Mutating a minibinder against a Death-on-curing family protein

The target is a Death-on-curing family protein from Herpetosiphonaceae: MSEEVPLHYITLEEALHIRDAIAEAHGESFDVLRFQQLLSALATPFQSMFGEELFPTLCAKAGMLLAGLIRNHPFWDGNKRIAMAITARFLALNGYQLTVDAAEADQFTTALAMHRQDYETASSWLAQHSRPIGENRS

The starting minibinder is: SSDLFAGKSDREAMRIILSIIASYAQSDDEEKREFGRSIYSLLRRLEEQGATTREAIDLFKERYGAFLKR

Modelled complex:
């Protein structure tokens, strides 16, 4: 059952589209501050060497994506909101809906920025707050 | 000192090495972050040069084994 179930990844174009949507909603521009760091944060979850993935599960990839976006600080402003939106989109593309409110998300991403959380705890946190899309709600 | 990779296949040993890289890259300790980047760069270069998994594991142990015991 581990046959070809390719995970969808977030492209640079999609990340910038998400940034634009958030910036438009706030009437602001969240320009890229560190372009290479943005690219690195998007690519790292899918890195492999010698036939082994650095982040082998969906939630490991999502945790690294979130932690990387927060810590690389690729935008002048809006990094926490953009990072959460990118991560939520990544999970949704791969069949999971993130179910956490904005205040809790802000608290967790702040802790990532302060190095009180890391990609491993982010992976666990996202797993606890994600549900399969289409799961019976009632 | 015990070998981190005793009783493990090459695949399992490589997974351990990659786990160390991932953990160190996210450390709040700059020395560990630099260490993680150094290991990553070395392994990437070895892979590009066609090294086998076993060769990469052996070089990792030779070059970084003493640091990891601390």
């Amino acid at each position: 059952m581990s046959e070809e179930v390719p995970l969808h990844y977030i492209t640079l174009e999609e990340a910038l589209h998400i940034r634009d949507a958030i910036a438009e909603a706030h009437g602001e521009s969240f320009d890229v501050l560190r372009f290479q760091q943005l690219l690195s944060a998007l690519a790292t979850p899918f890195q492999s060497m010698f036939g082994e993935e650095l982040f082998p599960t969906l939630c490991a990839k999502a945790g690294m994506l979130l932690a990387g976006l927060i810590r690389n600080h690729p935008f002048w402003d809006g990094n926490k909101r953009i990072a959460m939106a990118i991560t939520a989109r990544f999970l949704a593309l791969n069949g999971y809906q993130l179910t956490v409110d904005a205040a809790e998300a802000d608290q967790f991403t702040t802790a990532l920025a302060m190095h009180r959380q890391d990609y491993e705890t982010a992976s666990s946190w996202l797993a606890q707050h994600s549900r399969p899309i289409g799961e019976n709600r009632s | 000192s015990s070998d981190l990779f005793a009783g493990k296949s090459d695949r399992e040993a490589m997974r351990i090495i990659l786990s160390i890289i991932a953990s160190y890259a996210q450390s709040d300790d700059e020395e560990k972050r630099e260490f993680g980047r150094s290991i990553y760069s070395l392994l990437r270069r070895l892979e590009e040069q066609g090294a086998t998994t076993r060769e990469a594991i052996d070089l990792f142990k030779e070059r970084y084994g003493a640091f990891l015991k601390r």

All structures and changes in binding described here are predicted, not measured.

What do Q26N and D28V do, when the binder's Q26 touches target M64, Y119 and R71, and its D28 touches target H115? Computed binding goes up, and this mutant becomes the template. N26 gives up hydrogen bonds to target R71, but V28 spreads along target H115 through D118, and binder S23 gains a hydrogen bond to target E120. The broader loop contact may help, though neither mutation is tested alone.

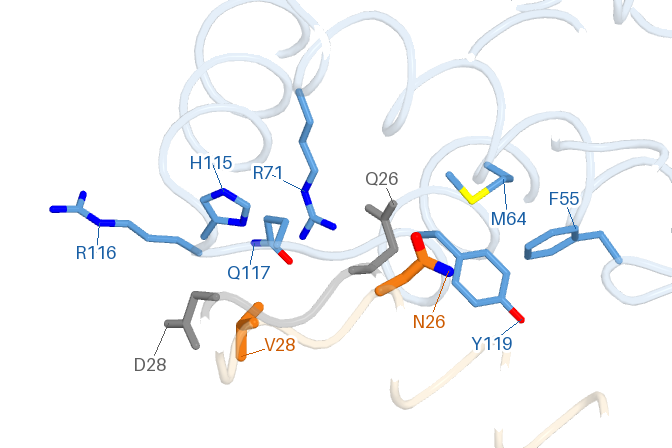
Q26N and D28V near target M64, H115 and Y119, with old side chains gray, new ones orange and target residues blue. Dashes in these pictures mark polar contacts in a single prediction; the description keeps to bonds found in a majority of the models.

How about R15K, S23A, I39Q and I57A, where R15 forms a salt bridge with target E52, S23 bonds to target E120, and neither isoleucine makes lasting contact? Computed binding rises again, and all four join the template. K15 still rests against target E52 without the bridge, and A23 loses its bond. Binder V28 gains a backbone hydrogen bond to target D118, which may outweigh those losses.

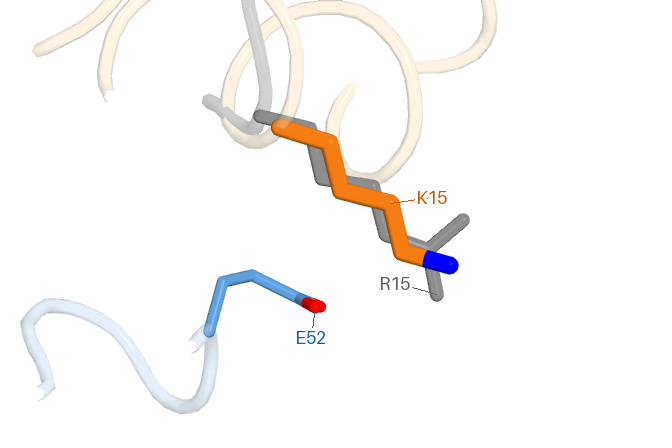
R15K beside target E52.

What follows from N26Y and Y40M, with N26 against target M64 and Y119, and Y40 covering target M49 and L54 while hydrogen-bonding to target Q47? Computed binding goes down, so the template stays. Y26 reaches more of the target, even bonding to its Q47, but M40 lacks that bond and the one to target D118 disappears. Extra packing apparently fails to compensate.

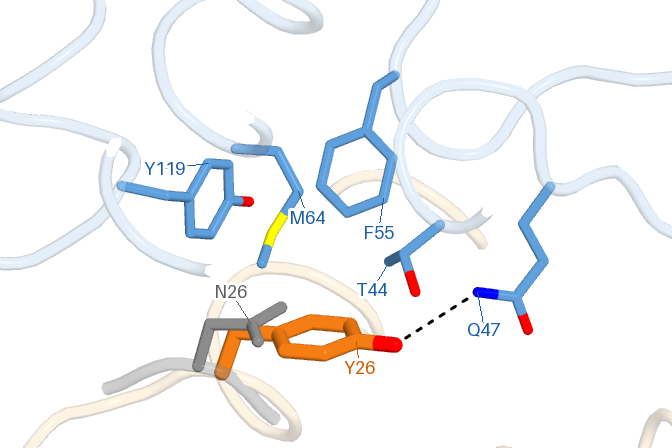
N26Y among target T44, Q47, F55, M64 and Y119.

And R33D with R44Y, given that R33 sits near the like-charged target R71, while R44 touches target M49 and bonds to the target's Q47 and S48 backbone? Computed binding falls sharply, with no reliable placement of the binder. Tyrosine probably cannot reproduce arginine's bonds, though R33D may contribute.

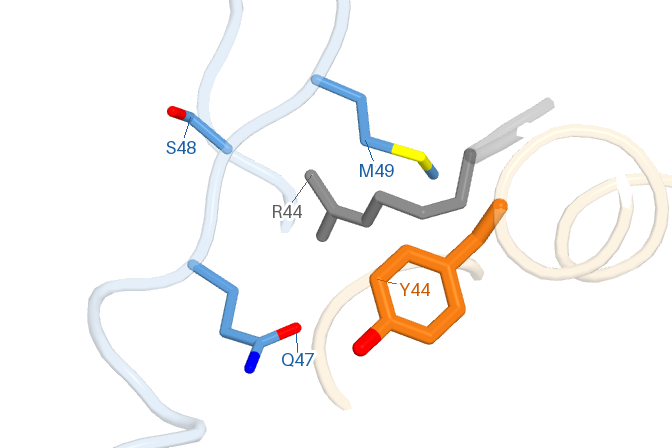
R44Y laid onto the template's pose, near target Q47, S48 and M49.

What happens with A22M, at an alanine against target F55, and Y40F, at the tyrosine bonded to target Q47? Computed binding declines. M22 adds contact with target L54 and Y119, but F40 has no hydroxyl for target Q47, and binder R44 and V28 each lose a hydrogen bond too. Those bonds seem worth more than the added packing.

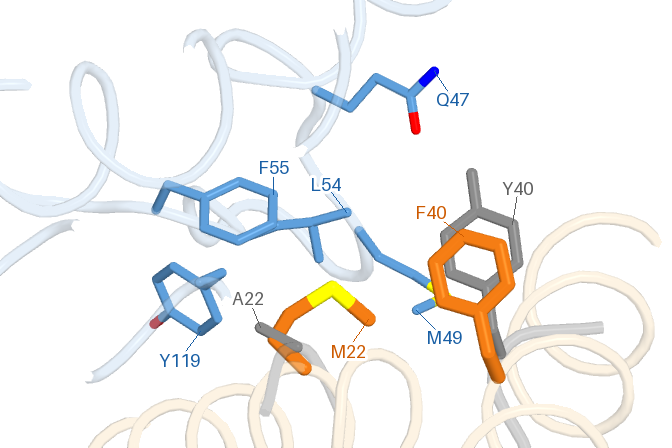
Y40F and A22M near target Q47, M49, L54, F55 and Y119.

What if R33F and R44F replace the arginines near target R71 and Q47, alongside A51R and A56L at two alanines bordering target F50? The result is a large drop in computed binding and no trustworthy complex. Losing R44's bonds and crowding target F50 are both plausible causes.

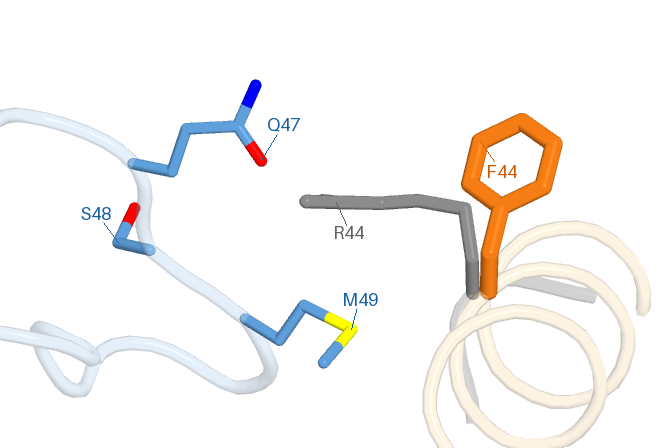
R44F overlaid on the template's pose, beside target Q47, S48 and M49.

How do N26E, R33V, E47D and A56R fare? N26 meets target M64 and Y119, R33 neighbors target R71, and E47 and A56 touch target F50, with E47 also bonding to its backbone. Computed binding goes far down, leaving the binder's position uncertain. Aspartate may be too short for that bond, and the new charges may suit their greasy surroundings poorly.

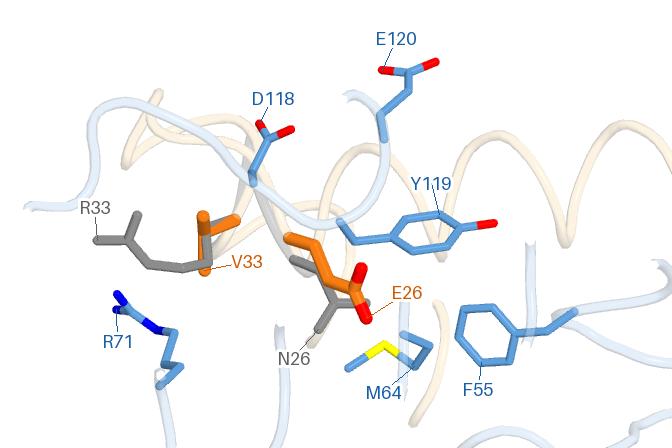
N26E and R33V on the template's pose, near target M64, R71 and Y119.

What about R11N, L18S, R33D and T52G? R11 makes a salt bridge to target E52, L18 nestles among target M49, E52 and L54, R33 lies near target R71, and T52 grazes target F50. Computed binding drops steeply. N11 and S18 hardly reach the target, suggesting that the missing bridge and hydrophobic packing are costly, and the bond to target D118 also goes.

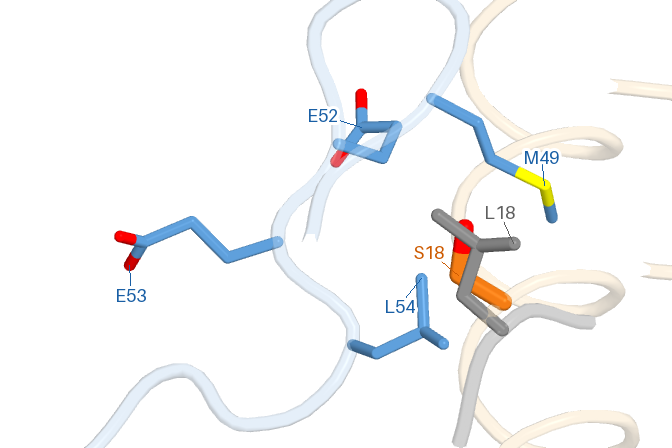
L18S near target M49, E52, E53 and L54.

Do N26M and L43M matter, with N26 on target M64 and Y119, and L43 on target M49 and F50? They lower computed binding. M43 keeps its partners and M26 adds target A67 and R71, but binder V28 and Y40 lose their bonds to target D118 and Q47, which may explain the decline.

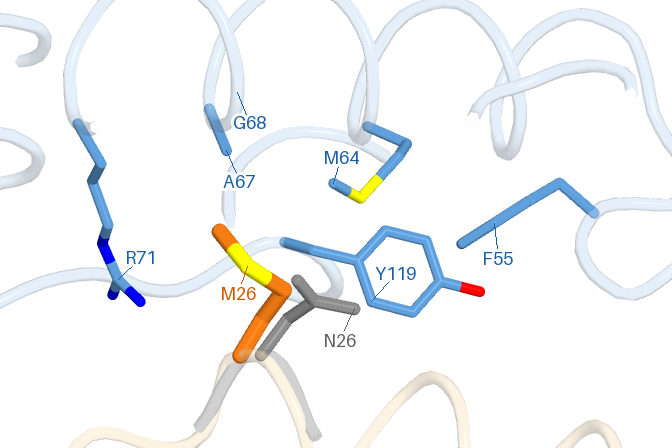
N26M among target M64, A67, R71 and Y119.

What if L43M comes instead with E47Q, at the glutamate that covers target M49 and F50 and bonds to the latter's backbone? Computed binding holds about level, and the template is kept. Both positions retain their contacts, so position 47 appears to need reach and hydrogen bonding more than charge.

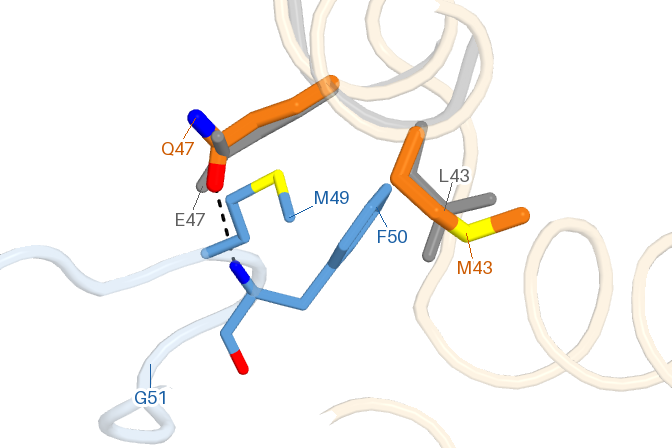
E47Q and L43M beside target M49, F50 and G51.

Where do Y40H and E62K lead, when Y40 contacts target Q47, M49 and L54, and E62 has no lasting target partner? Computed binding is essentially unchanged, and neither is adopted. H40 loses target L54 but still bonds to target Q47, unlike M40 or F40, which may be why it is tolerated even as binder R44 lets go of that glutamine.

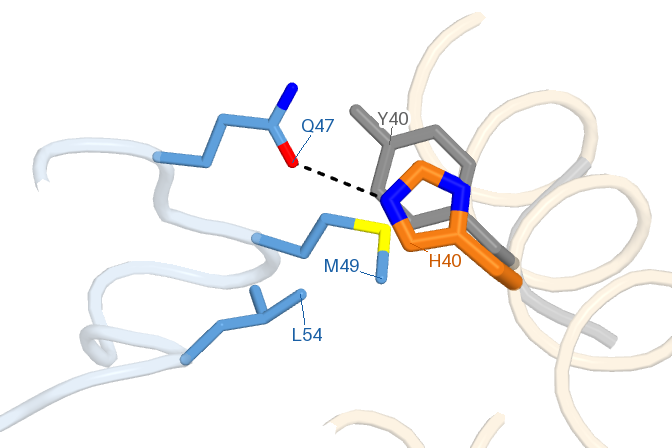
Y40H near target Q47, M49 and L54.

What comes of S27W and E47Y, with S27 skimming target D118 and E47 bonded to the backbone of target F50? Computed binding plunges, and no dependable complex emerges. Either bulky ring could be crowding a target loop.

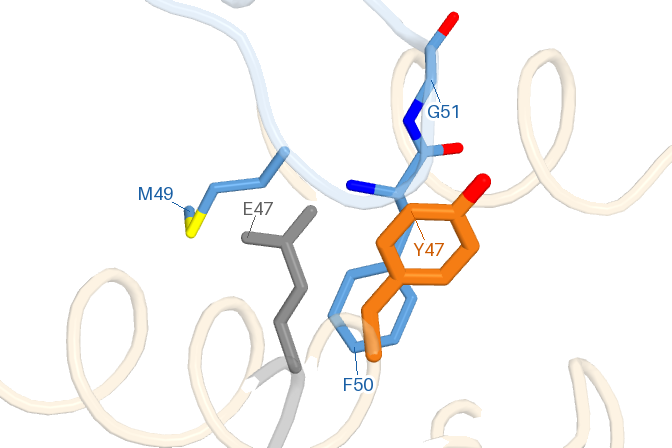
E47Y placed on the template's pose, by target M49, F50 and G51.

How does the binder respond to K15G, A22L, V28L and R33A, whose old residues lie by target E52, F55, D118 and R71 respectively? Computed binding goes down a long way. The binder shifts, putting L22 on target T44 and L28 on target R34. Glycine may loosen the first helix, or the larger leucines may not fit the original arrangement.

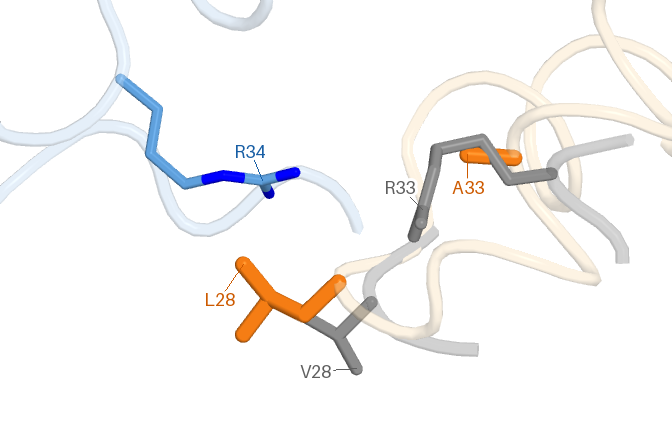
V28L and R33A near target R34, with the old binder laid onto the new pose.

And M14V with R33Y, where M14 leans on target F50 and E52, and R33 is close to target R71? There is little change in computed binding, so the template stands. V14 keeps only target E52, and Y33 makes no persistent contact. Both changes may be minor, or relief from charge repulsion may offset lost packing.

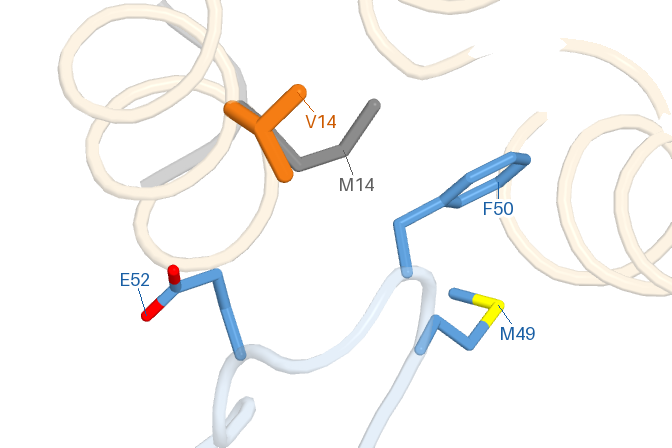
M14V beside target M49, F50 and E52.

What is the effect of L18N, N26L, R44G and E47M, given that N26 touches target M64 and Y119 while the other three surround target M49? The loss in computed binding is large. N18 finds backbone bonds and L26 reaches target R71, but positions 44 and 47 lose their hydrogen bonds, as do binder V28 and Y40. The new bonds probably cannot replace that network.

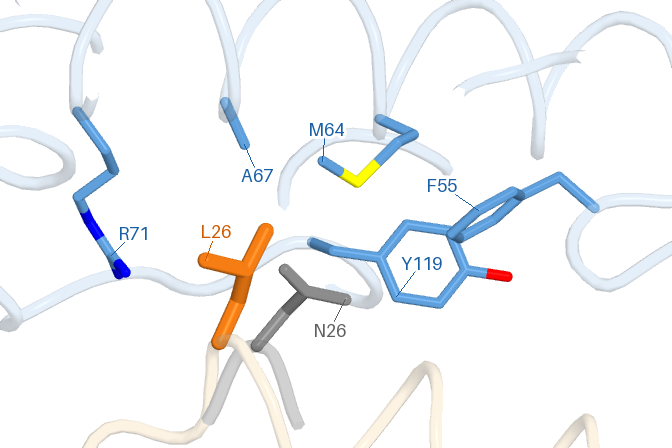
N26L among target M64, R71 and Y119.

What do A23I and L46P bring, when A23 only brushes target Y119 and E120, and L46 just reaches target F50? Computed binding tumbles, and the binder cannot be placed with confidence. Proline likely disrupts the second helix, although isoleucine could also be too bulky.

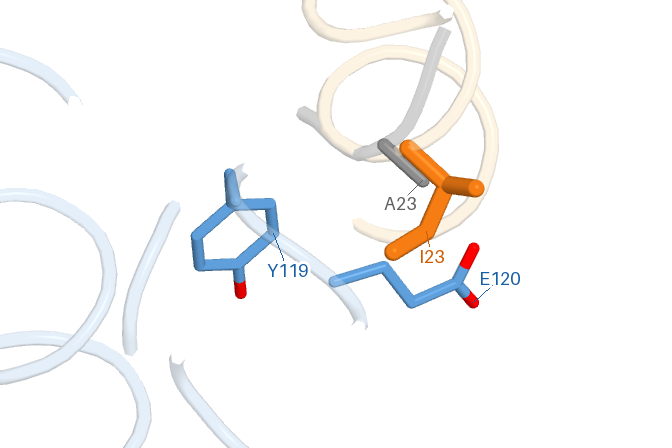
A23I on the template's pose, next to target Y119 and E120.

How about M14K, A22I, A23G and L43V, with M14 and L43 flanking target F50, A22 on target F55, and A23 near target Y119? Computed binding is far lower, with no credible pose to inspect. Lysine may suit the aromatic contact poorly, while glycine and beta-branched residues could weaken the helices.

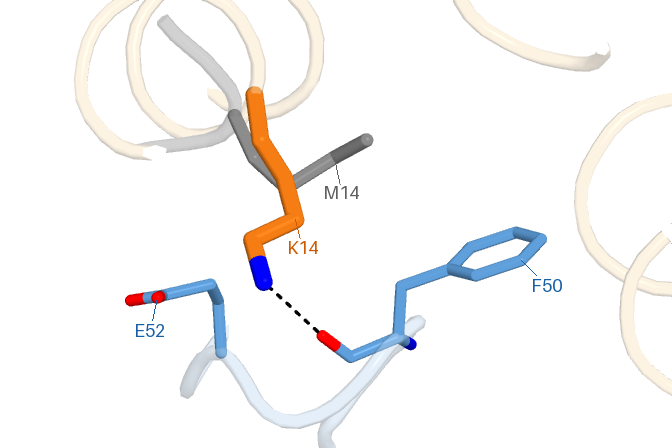
M14K near target F50 and E52.

What happens when R11N and E47A replace the salt bridge partner of target E52 and the glutamate bonded to target F50? Computed binding goes down. N11 scarcely meets the target, A47 touches target F50 without bonding, and binder R44 loses its bond to target S48. The shorter side chains probably give up useful polar contacts.

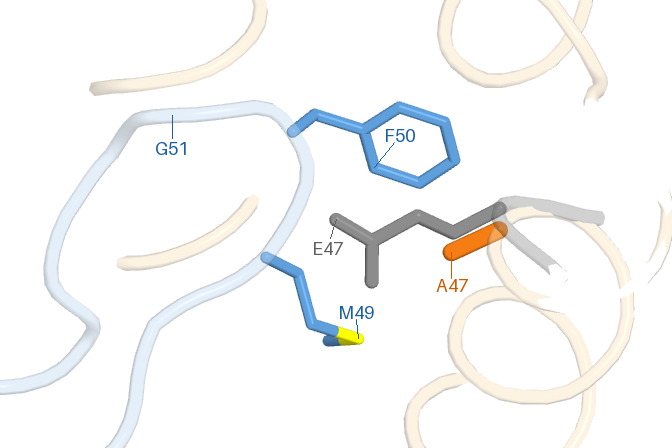
E47A beside target M49, F50 and G51.

The best design is the second mutant, carrying R15K, S23A, Q26N, D28V, I39Q and I57A, with a confidently predicted interface and computed binding far above the start. Its sequence is: SSDLFAGKSDREAMKIILSIIAAYANSVDEEKREFGRSQYSLLRRLEEQGATTREAADLFKERYGAFLKR

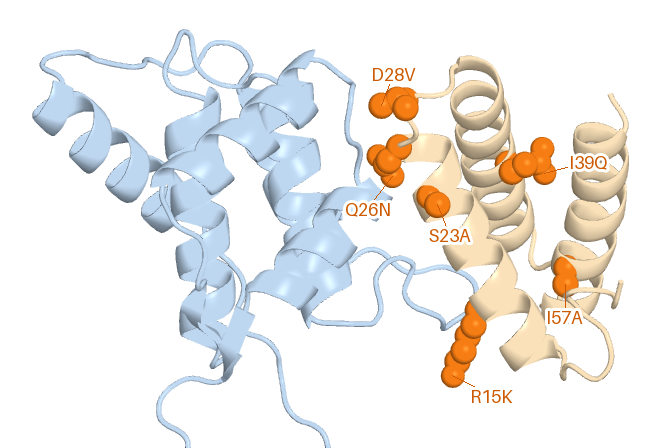
The final complex, with the target pale blue, the binder pale orange and side chains that differ from the start as orange spheres.

The predictions favor a binder that wraps the target loop from Q47 to F55 in hydrophobic side chains, here the binder's M14, L18, A22, L43 and A56. Around them, they favor polar groups with enough reach: R11 for target E52, tyrosine or histidine at 40 for target Q47, R44 for target Q47 and S48, and glutamate or glutamine at 47 for the target's F50 backbone. At the neighboring patch, they favor a compact N26 against target M64 and Y119, and V28 against target H115 with a backbone bond to target D118.

Mutants that trade these hydrogen bonds for extra packing, enlarge positions 22, 26 or 56, or put proline or glycine in the contacting helices all have lower computed binding. Because every mutant combines mutations, each of these preferences remains an inference.